The starting design is a nanobody modelled against a putative pre-16S rRNA nuclease from Gammaproteobacteria. All structures and outcomes here are computed, and none has been measured. Numbering is sequential along each chain, not by an antibody scheme.

Target: MGNIMTTILAIDYGQKKIGLAVGQMITQTAQPLDVIFIKGDFWLKINKIFKEWQPAAVVIGEPKLADDTPHPLEKLIESFIFELKKRYNVKIYRENEAFTSFEASQYHTGANYNKPVDAHAAAIILESWMRANHA

Starting design: QVQLVESGGGLVQAGGSLRLSCAASGIISGIDLMGWYRQAPGKERELVAGISSRYGDTYYADSVKGRFTISRDNAKNTVYLQMNSLKPEDTAVYYCAAWTRYDTDSDYWGQGTQVTVSS

Here is the predicted structure of the unmutated complex.
Amino acid sequence: MGNIMTTILAIDYGQKKIGLAVGQMITQTAQPLDVIFIKGDFWLKINKIFKEWQPAAVVIGEPKLADDTPHPLEKLIESFIFELKKRYNVKIYRENEAFTSFEASQYHTGANYNKPVDAHAAAIILESWMRANHA
Amino acid sequence: QVQLVESGGGLVQAGGSLRLSCAASGIISGIDLMGWYRQAPGKERELVAGISSRYGDTYYADSVKGRFTISRDNAKNTVYLQMNSLKPEDTAVYYCAAWTRYDTDSDYWGQGTQVTVSS
Repeated sequence: MGNIMTTILAIDYGQKKIGLAVGQMITQTAQPLDVIFIKGDFWLKINKIFKEWQPAAVVIGEPKLADDTPHPLEKLIESFIFELKKRYNVKIYRENEAFTSFEASQYHTGANYNKPVDAHAAAIILESWMRANHA
Repeated sequence: QVQLVESGGGLVQAGGSLRLSCAASGIISGIDLMGWYRQAPGKERELVAGISSRYGDTYYADSVKGRFTISRDNAKNTVYLQMNSLKPEDTAVYYCAAWTRYDTDSDYWGQGTQVTVSS
């Protein structure tokens, strides 16, 4: 019985907000969860998510680098990763989001039209990661 | 794929200093972050300090800020933790760790080195 407690949290990190999704390794499905703004009570909201879902790992989307120019978001993501590891002692994976961002833009059809793009992008990131790491 | 070997631990009196070293070998091109964790008996492993492989930025736990300094020597693929003003509370096994970007085993760990700070 390998994967009963394998809840994974995915994060699409942005400059002002993050998109969140959760998934279960046993079903290999992910669902958009929420969008949290990086202000004020940000860490209180993150802590509630960790208490509720108790994820075994976090998957964070990785922006694609062009022409080796430093991207300010990369440093923010790195700092965020250190903070997550400090607070929750949780395993962190990165997933290349360039392809995932294209797939997320296609979720804006039909019944999902009103949901925030960042939460759908996080779900796509998580599904892509689970397909590659289904063990 | 990545091997980490720590050295530099030992017994030291409070107020003293130690320098830990962590040599990395193997397929190291994918390492994003390296750092030091510590674990005291009966406690969870905690992140002490980290250094970005790409950007060189350094990060510290609040309990060690101003006393510990993490650095690296790119030519030797070695990360150092200079520990000054040591306190009995710093007594722990210290582990070097590396976090990689692209695979399911994203963390590699050394065997650990004991640091004991006597009062």

The binder's CDR2 lies along a target helix carrying Glu74, Lys75, Glu78 and Phe82, helped by Leu33 of CDR1 and framework Leu47. CDR3 reaches the neighbouring target strand, from Ile92 to Arg94. Each trial changes the parent, the best design so far.

Trial 1. In CDR2, Ser52 hydrogen-bonds to target Glu78. Would S52R bind less well than the parent?

Result: Yes, far less well by prediction, with no reliable pose. Arginine complements glutamate's charge but probably needs more room than this spot offers.

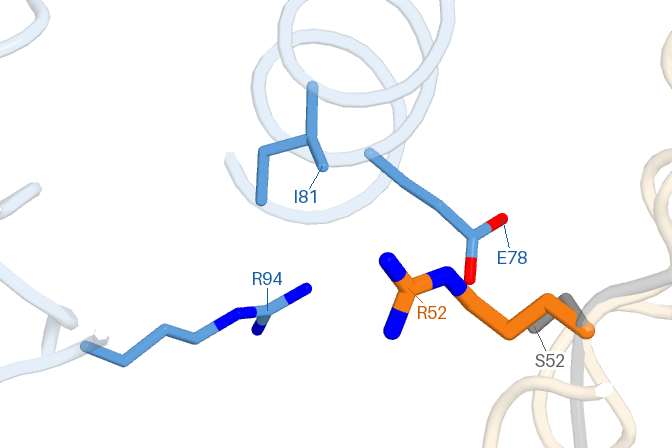
S52R near target Glu78, Ile81 and Arg94, with the old side chain gray, the new one orange and the target's residues blue. Here and below, any dashes link polar atoms that lie close in one sampled model; the description keeps to bonds found in a majority of the models.

Trial 2. In CDR2, Gly50 grazes target Phe82, Ile51 has no steady partner and Arg54 forms a salt bridge with Glu74. CDR3's Asp105 grazes target Lys91. Do G50I, I51V, R54T and D105S together weaken or strengthen association?

Result: They weaken it greatly in the model, which finds no convincing placement. Losing the bridge may matter, but no change is isolated.

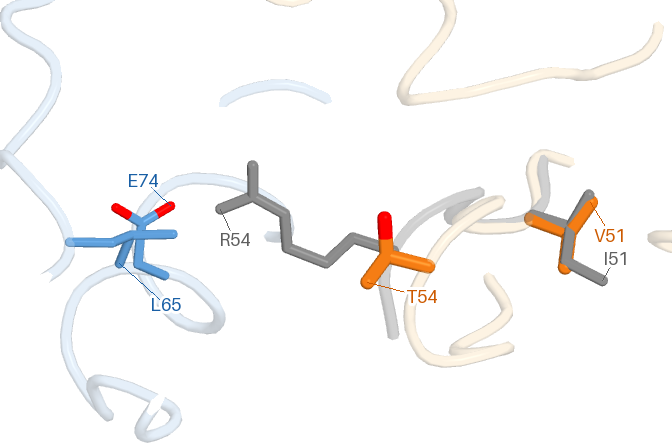
R54T and I51V with target Leu65 and Glu74.

Trial 3. CDR3's Thr104 only brushes target Lys91, Tyr93 and Asn133. Should we worry that T104R might wreck binding?

Result: No, it is predicted to enhance binding, and it joins the parent. Arg104 makes no steady contact here, so the contacts do not explain the gain.

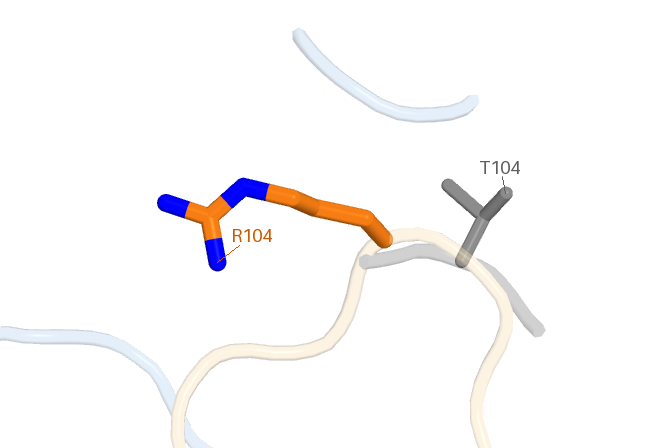
T104R, with no target residue close enough to draw.

Trial 4. The binder's Gly50, Ser52 and Arg54 face target Phe82, Glu78 and Glu74 respectively, while CDR3's Tyr102 rests on Lys64. Is combining G50E, S52H, R54Y and Y102R a good or bad idea?

Result: A bad idea: predicted binding drops steeply, and no pose is trustworthy. Larger side chains at 50 and 52 may crowd the helix, though any of the changes could contribute.

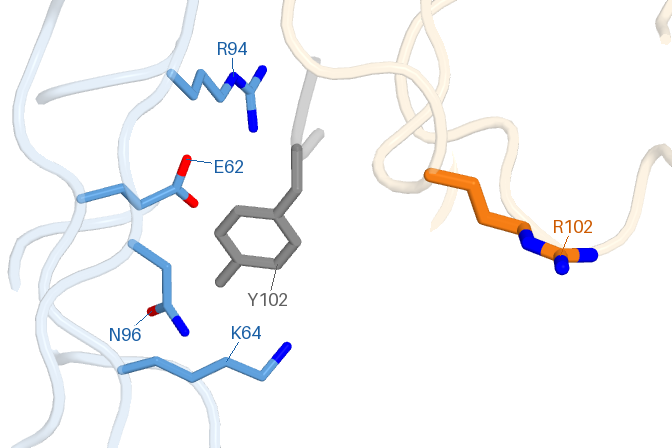
Y102R with target Glu62, Lys64, Arg94 and Asn96.

Trial 5. In CDR2, Gly50 skims target Phe82, Asp57 pairs with Lys75, and Tyr59 hydrogen-bonds to Glu78 and covers Ser79 and Phe82. CDR3's Arg101 bridges to target Glu62 and Glu74. Do G50I, D57V, Y59T and R101L raise, lower or preserve binding?

Result: They lower predicted binding sharply, leaving no dependable pose. Salt bridges and an aromatic ring go together, so the cause cannot be singled out.

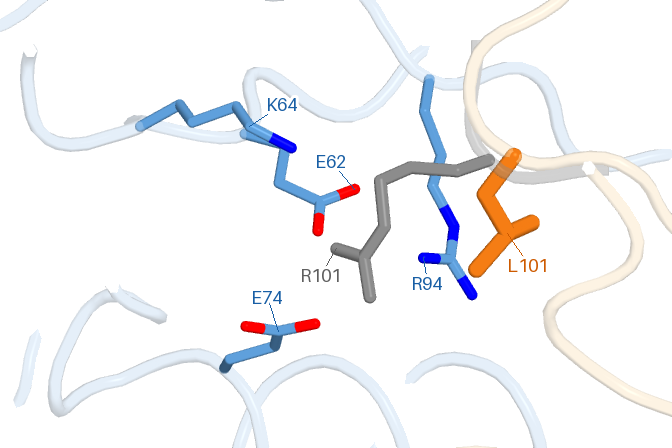
R101L with target Glu62, Lys64, Glu74 and Arg94.

Trial 6. The binder's Tyr102 lies against target Lys64. Does Y102D make the association less stable?

Result: Yes, it is predicted to be less stable. Asp102 finds no steady partner, and the binder's Arg101 stops packing on target Glu62. A short acid apparently cannot replace the ring's broad surface.

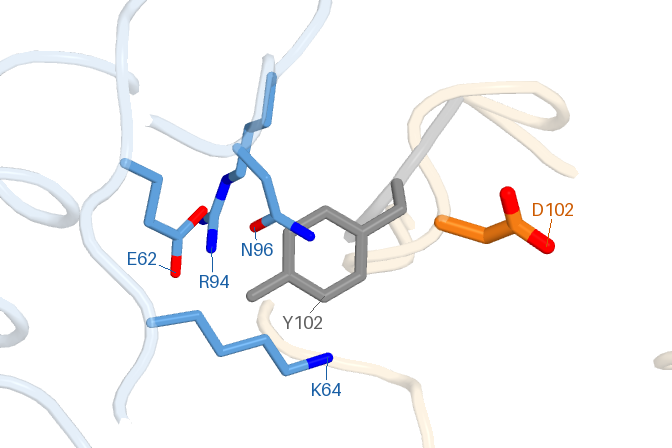
Y102D with target Glu62, Lys64, Arg94 and Asn96.

Trial 7. CDR3's Asp105 has no steady contact in this parent. Would D105E bind less well?

Result: No, it is expected to bind better, and the change is kept. The longer acid just reaches target Lys91. The binder's Thr100 gains a backbone hydrogen bond to target Arg94 and Tyr55 settles onto Glu78, although Tyr59 loses its hydrogen bond there. The benefit may come from this resettling.

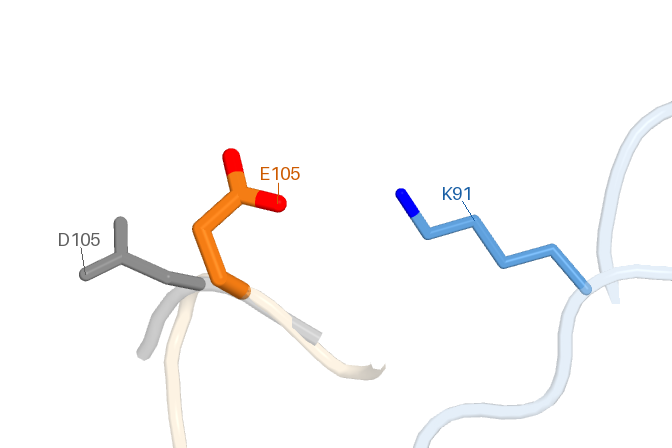
D105E with target Lys91.

Trial 8. CDR1's Asp32 bridges to target Arg94 but sits near the like charges of Glu74 and Glu78. The binder's Tyr102 now hydrogen-bonds to target Glu62 and lies along Arg94 to Asn96, while Gly50 and Asp107 graze Phe82 and Lys91 respectively. Do D32E, G50R, Y102A and D107P weaken or strengthen association?

Result: They weaken the computed association severely, and no credible pose emerges. Ring loss, crowding or a proline-constrained CDR3 could each contribute.

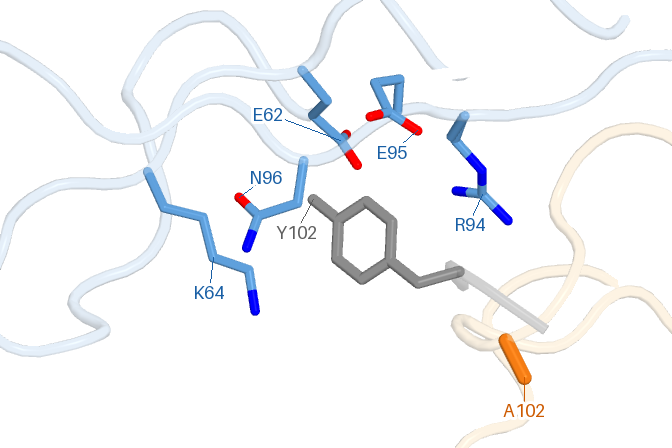
Y102A with target Glu62, Lys64, Arg94, Glu95 and Asn96.

Trial 9. CDR3's Trp99 presses against target Phe82 and Lys85. Is W99D cause for worry?

Result: Yes, binding is predicted to worsen greatly. Asp99 forms a salt bridge with target Lys85, but the binder's hydrogen bonds from Thr100 to Arg94 and from Arg104 to the Ala132 backbone disappear. In this parent, the bridge seems not to repay the lost packing.

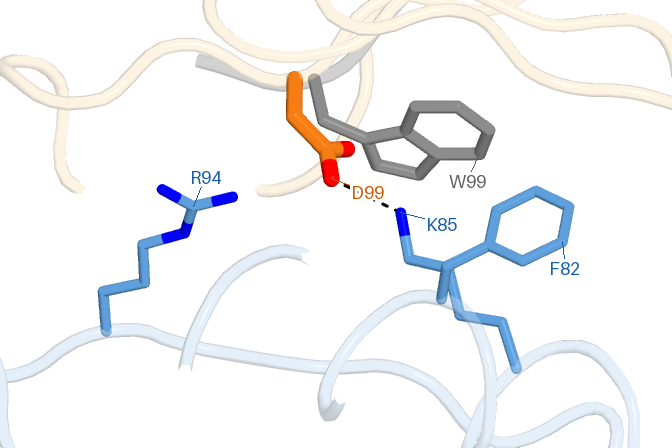
W99D with target Phe82, Lys85 and Arg94.

Trial 10. CDR2's Tyr55 hydrogen-bonds to target Glu74 and leans on Lys75 and Glu78. Is Y55R a good or bad idea?

Result: A bad idea here: predicted affinity plunges, and the pose is uncertain. The nearby glutamates should suit arginine, so charge alone does not explain this.

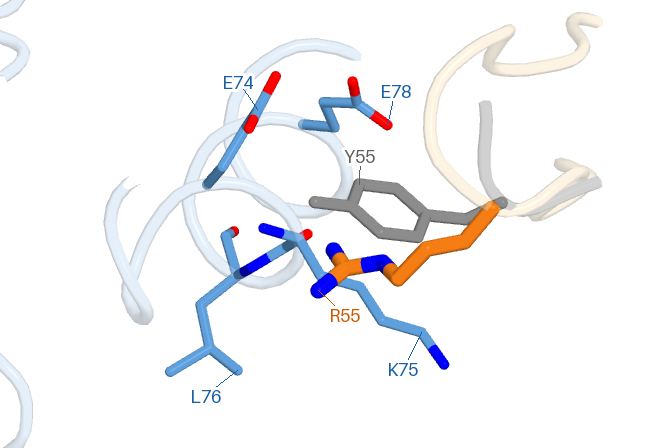
Y55R with target Glu74, Lys75, Leu76 and Glu78.

Trial 11. The binder's Tyr55 spans target Glu74, Lys75 and Glu78. Does Y55D raise, lower or preserve binding?

Result: It lowers predicted binding heavily, with no settled pose. Aspartate probably gives up packing while being repelled by the glutamates.

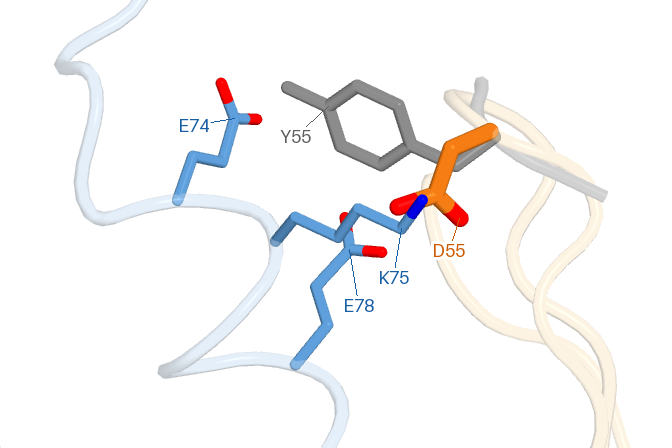
Y55D with target Glu74, Lys75 and Glu78.

Trial 12. CDR3's Ser106 sits against target Tyr93. Does S106K make the association less stable?

Result: Yes, computed stability falls. Lys106 only grazes target Lys91, and the binder's Thr100 loses its bond to Arg94. A long, positive side chain may fit poorly beside this basic strand.

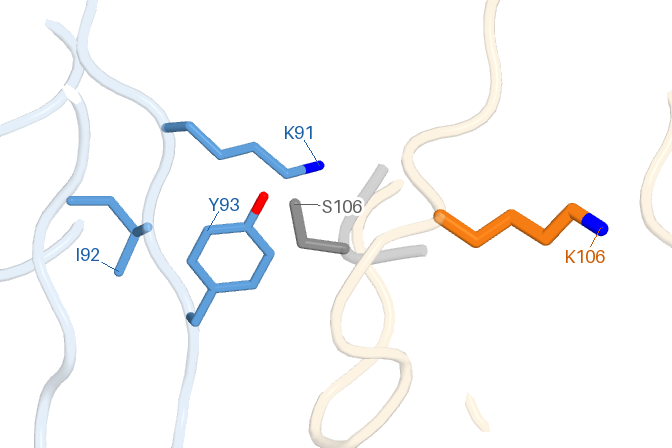
S106K with target Lys91, Ile92 and Tyr93.

Trial 13. CDR1's Leu33 nestles against target Glu78, Ile81 and Phe82. Would L33Q bind less well than the parent?

Result: Yes, the model expects weaker binding. Gln33 hydrogen-bonds to the backbone of target Glu78 but no longer packs on Ile81 or Phe82, suggesting that nonpolar contact is worth more here.

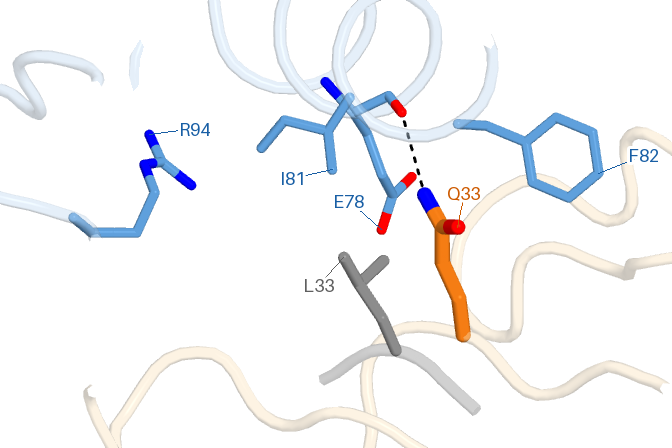
L33Q with target Glu78, Ile81, Phe82 and Arg94.

Trial 14. The binder's Leu33 covers target Ile81 and Phe82, Tyr55 and Tyr102 hydrogen-bond to Glu74 and Glu62 respectively, and Asp57 pairs with Lys75. Do L33W, Y55F, D57T and Y102R weaken or strengthen association?

Result: They weaken it drastically by prediction, and the placement is unreliable. Tryptophan's bulk and the loss of polar partners are both plausible causes.

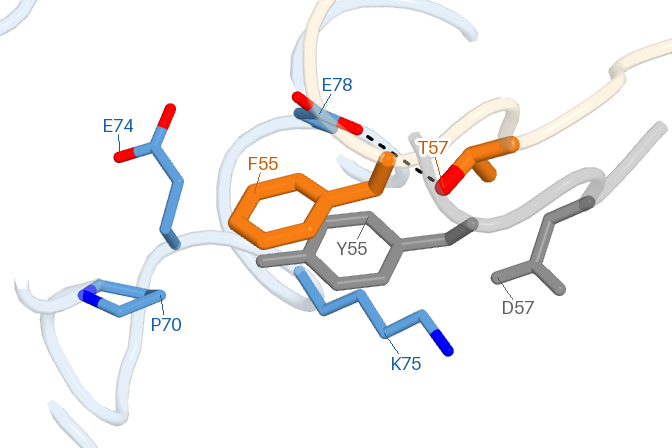
Y55F and D57T with target Pro70, Glu74, Lys75 and Glu78.

Trial 15. CDR2's Asp57 forms a salt bridge with target Lys75. Should we fear for binding with D57P?

Result: Yes, predicted binding declines. Pro57 merely skims the helix, and framework Arg45 loses its backbone hydrogen bond to target Asn89. Proline removes the charge and restricts the backbone, which may shift the binder.

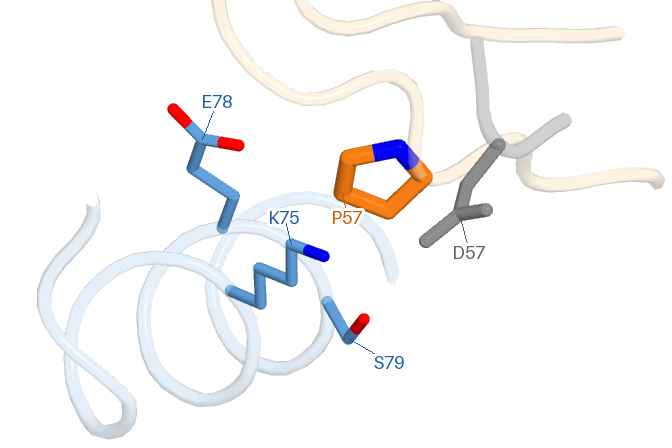
D57P with target Lys75, Glu78 and Ser79.

Trial 16. The binder's Leu33 touches target Glu78, Ile81 and Phe82. Is L33R a good or bad idea?

Result: A bad idea: modelled binding collapses, with no clear pose. As with glutamine, a polar group probably suits this largely nonpolar patch poorly.

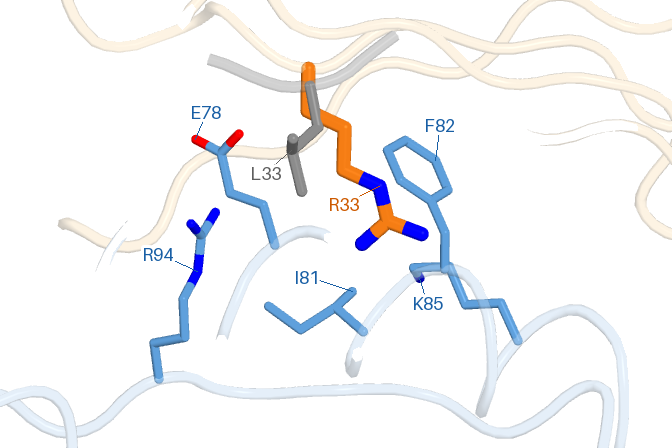
L33R with target Glu78, Ile81, Phe82, Lys85 and Arg94.

Trial 17. CDR2's Tyr59 rests on target Ser79 and Phe82. Does Y59Q raise, lower or preserve binding?

Result: It lowers predicted binding greatly, and no pose is convincing. Glutamine likely cannot cover the target's Phe82 as a ring does.

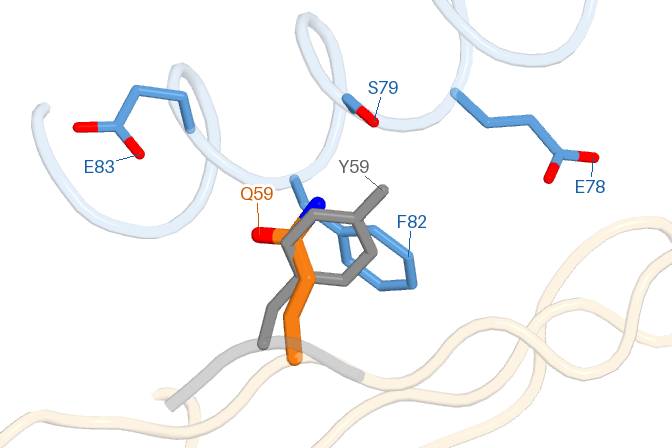
Y59Q with target Glu78, Ser79, Phe82 and Glu83.

Trial 18. The binder's Asp32 bridges to target Arg94 near Glu74 and Glu78, Tyr55 spans Glu74, Lys75 and Glu78, Trp99 meets Phe82 and Lys85, and CDR3's Asp103 has no steady partner. Do D32G, Y55R, W99D and D103S make the association less stable?

Result: No, it is predicted to become more stable, and all are kept. Arg55 bridges to target Glu74 and Glu78, Asp99 bridges to Lys85 and Arg94, and Ser103 pairs backbone to backbone with Arg94. Gly32 hardly makes contact.

Y55R and W99D each fared far worse alone, so context matters. Removing the binder's Asp32 may ease repulsion and free target Arg94 for Asp99, but no single change can be credited.

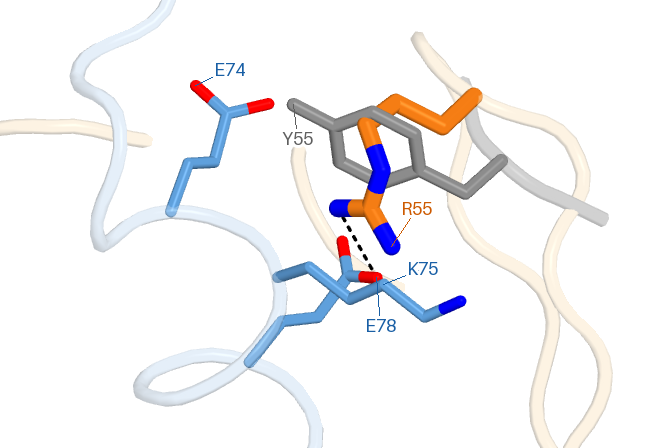
Y55R with target Glu74, Lys75 and Glu78.

The best design overall carries D32G, Y55R, W99D, D103S, T104R and D105E. It is predicted to bind far better than the start, with moderate confidence in its interface. Its Arg104 now bridges to target Glu95, hydrogen-bonds to Ser128 and lies against Trp129 and Ala132.

Final design: QVQLVESGGGLVQAGGSLRLSCAASGIISGIGLMGWYRQAPGKERELVAGISSRRGDTYYADSVKGRFTISRDNAKNTVYLQMNSLKPEDTAVYYCAADTRYSRESDYWGQGTQVTVSS

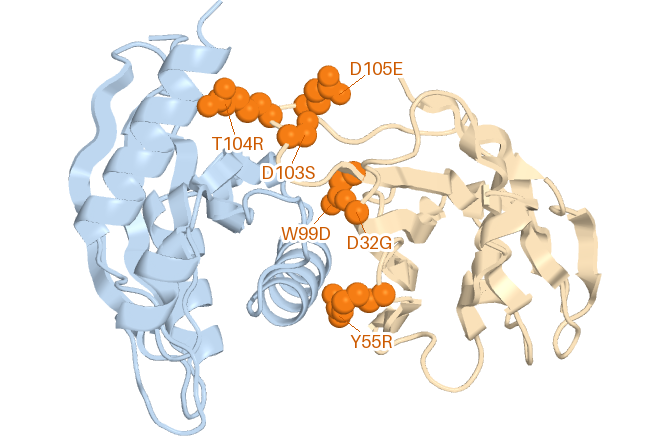
The final complex, with the target pale blue, the binder pale orange and side chains that differ from the start as orange spheres.

Against this target, the predictions favor nonpolar packing surrounded by matched charges. On the binder, they favor leucine at 33 against target Ile81, tyrosine at 59 over Phe82, a small hydrogen-bonding serine at 52 beside Glu78, and tyrosine at 102 near Glu62 and Lys64. Around these, they favor arginine at 54 facing target Glu74, aspartate at 57 by Lys75, arginine at 104 and glutamate at 105. Arginine at 55 and aspartate at 99 are favored only as tested together with Gly32 and Ser103; as lone changes, both lose to the original aromatic rings.

The predictions disfavor polar side chains at binder position 33, arginine at 52, aspartate at 55 or 102, proline at 57, glutamine at 59 and lysine at 106. Every variant that enlarged Gly50 also fared badly, though always alongside other changes.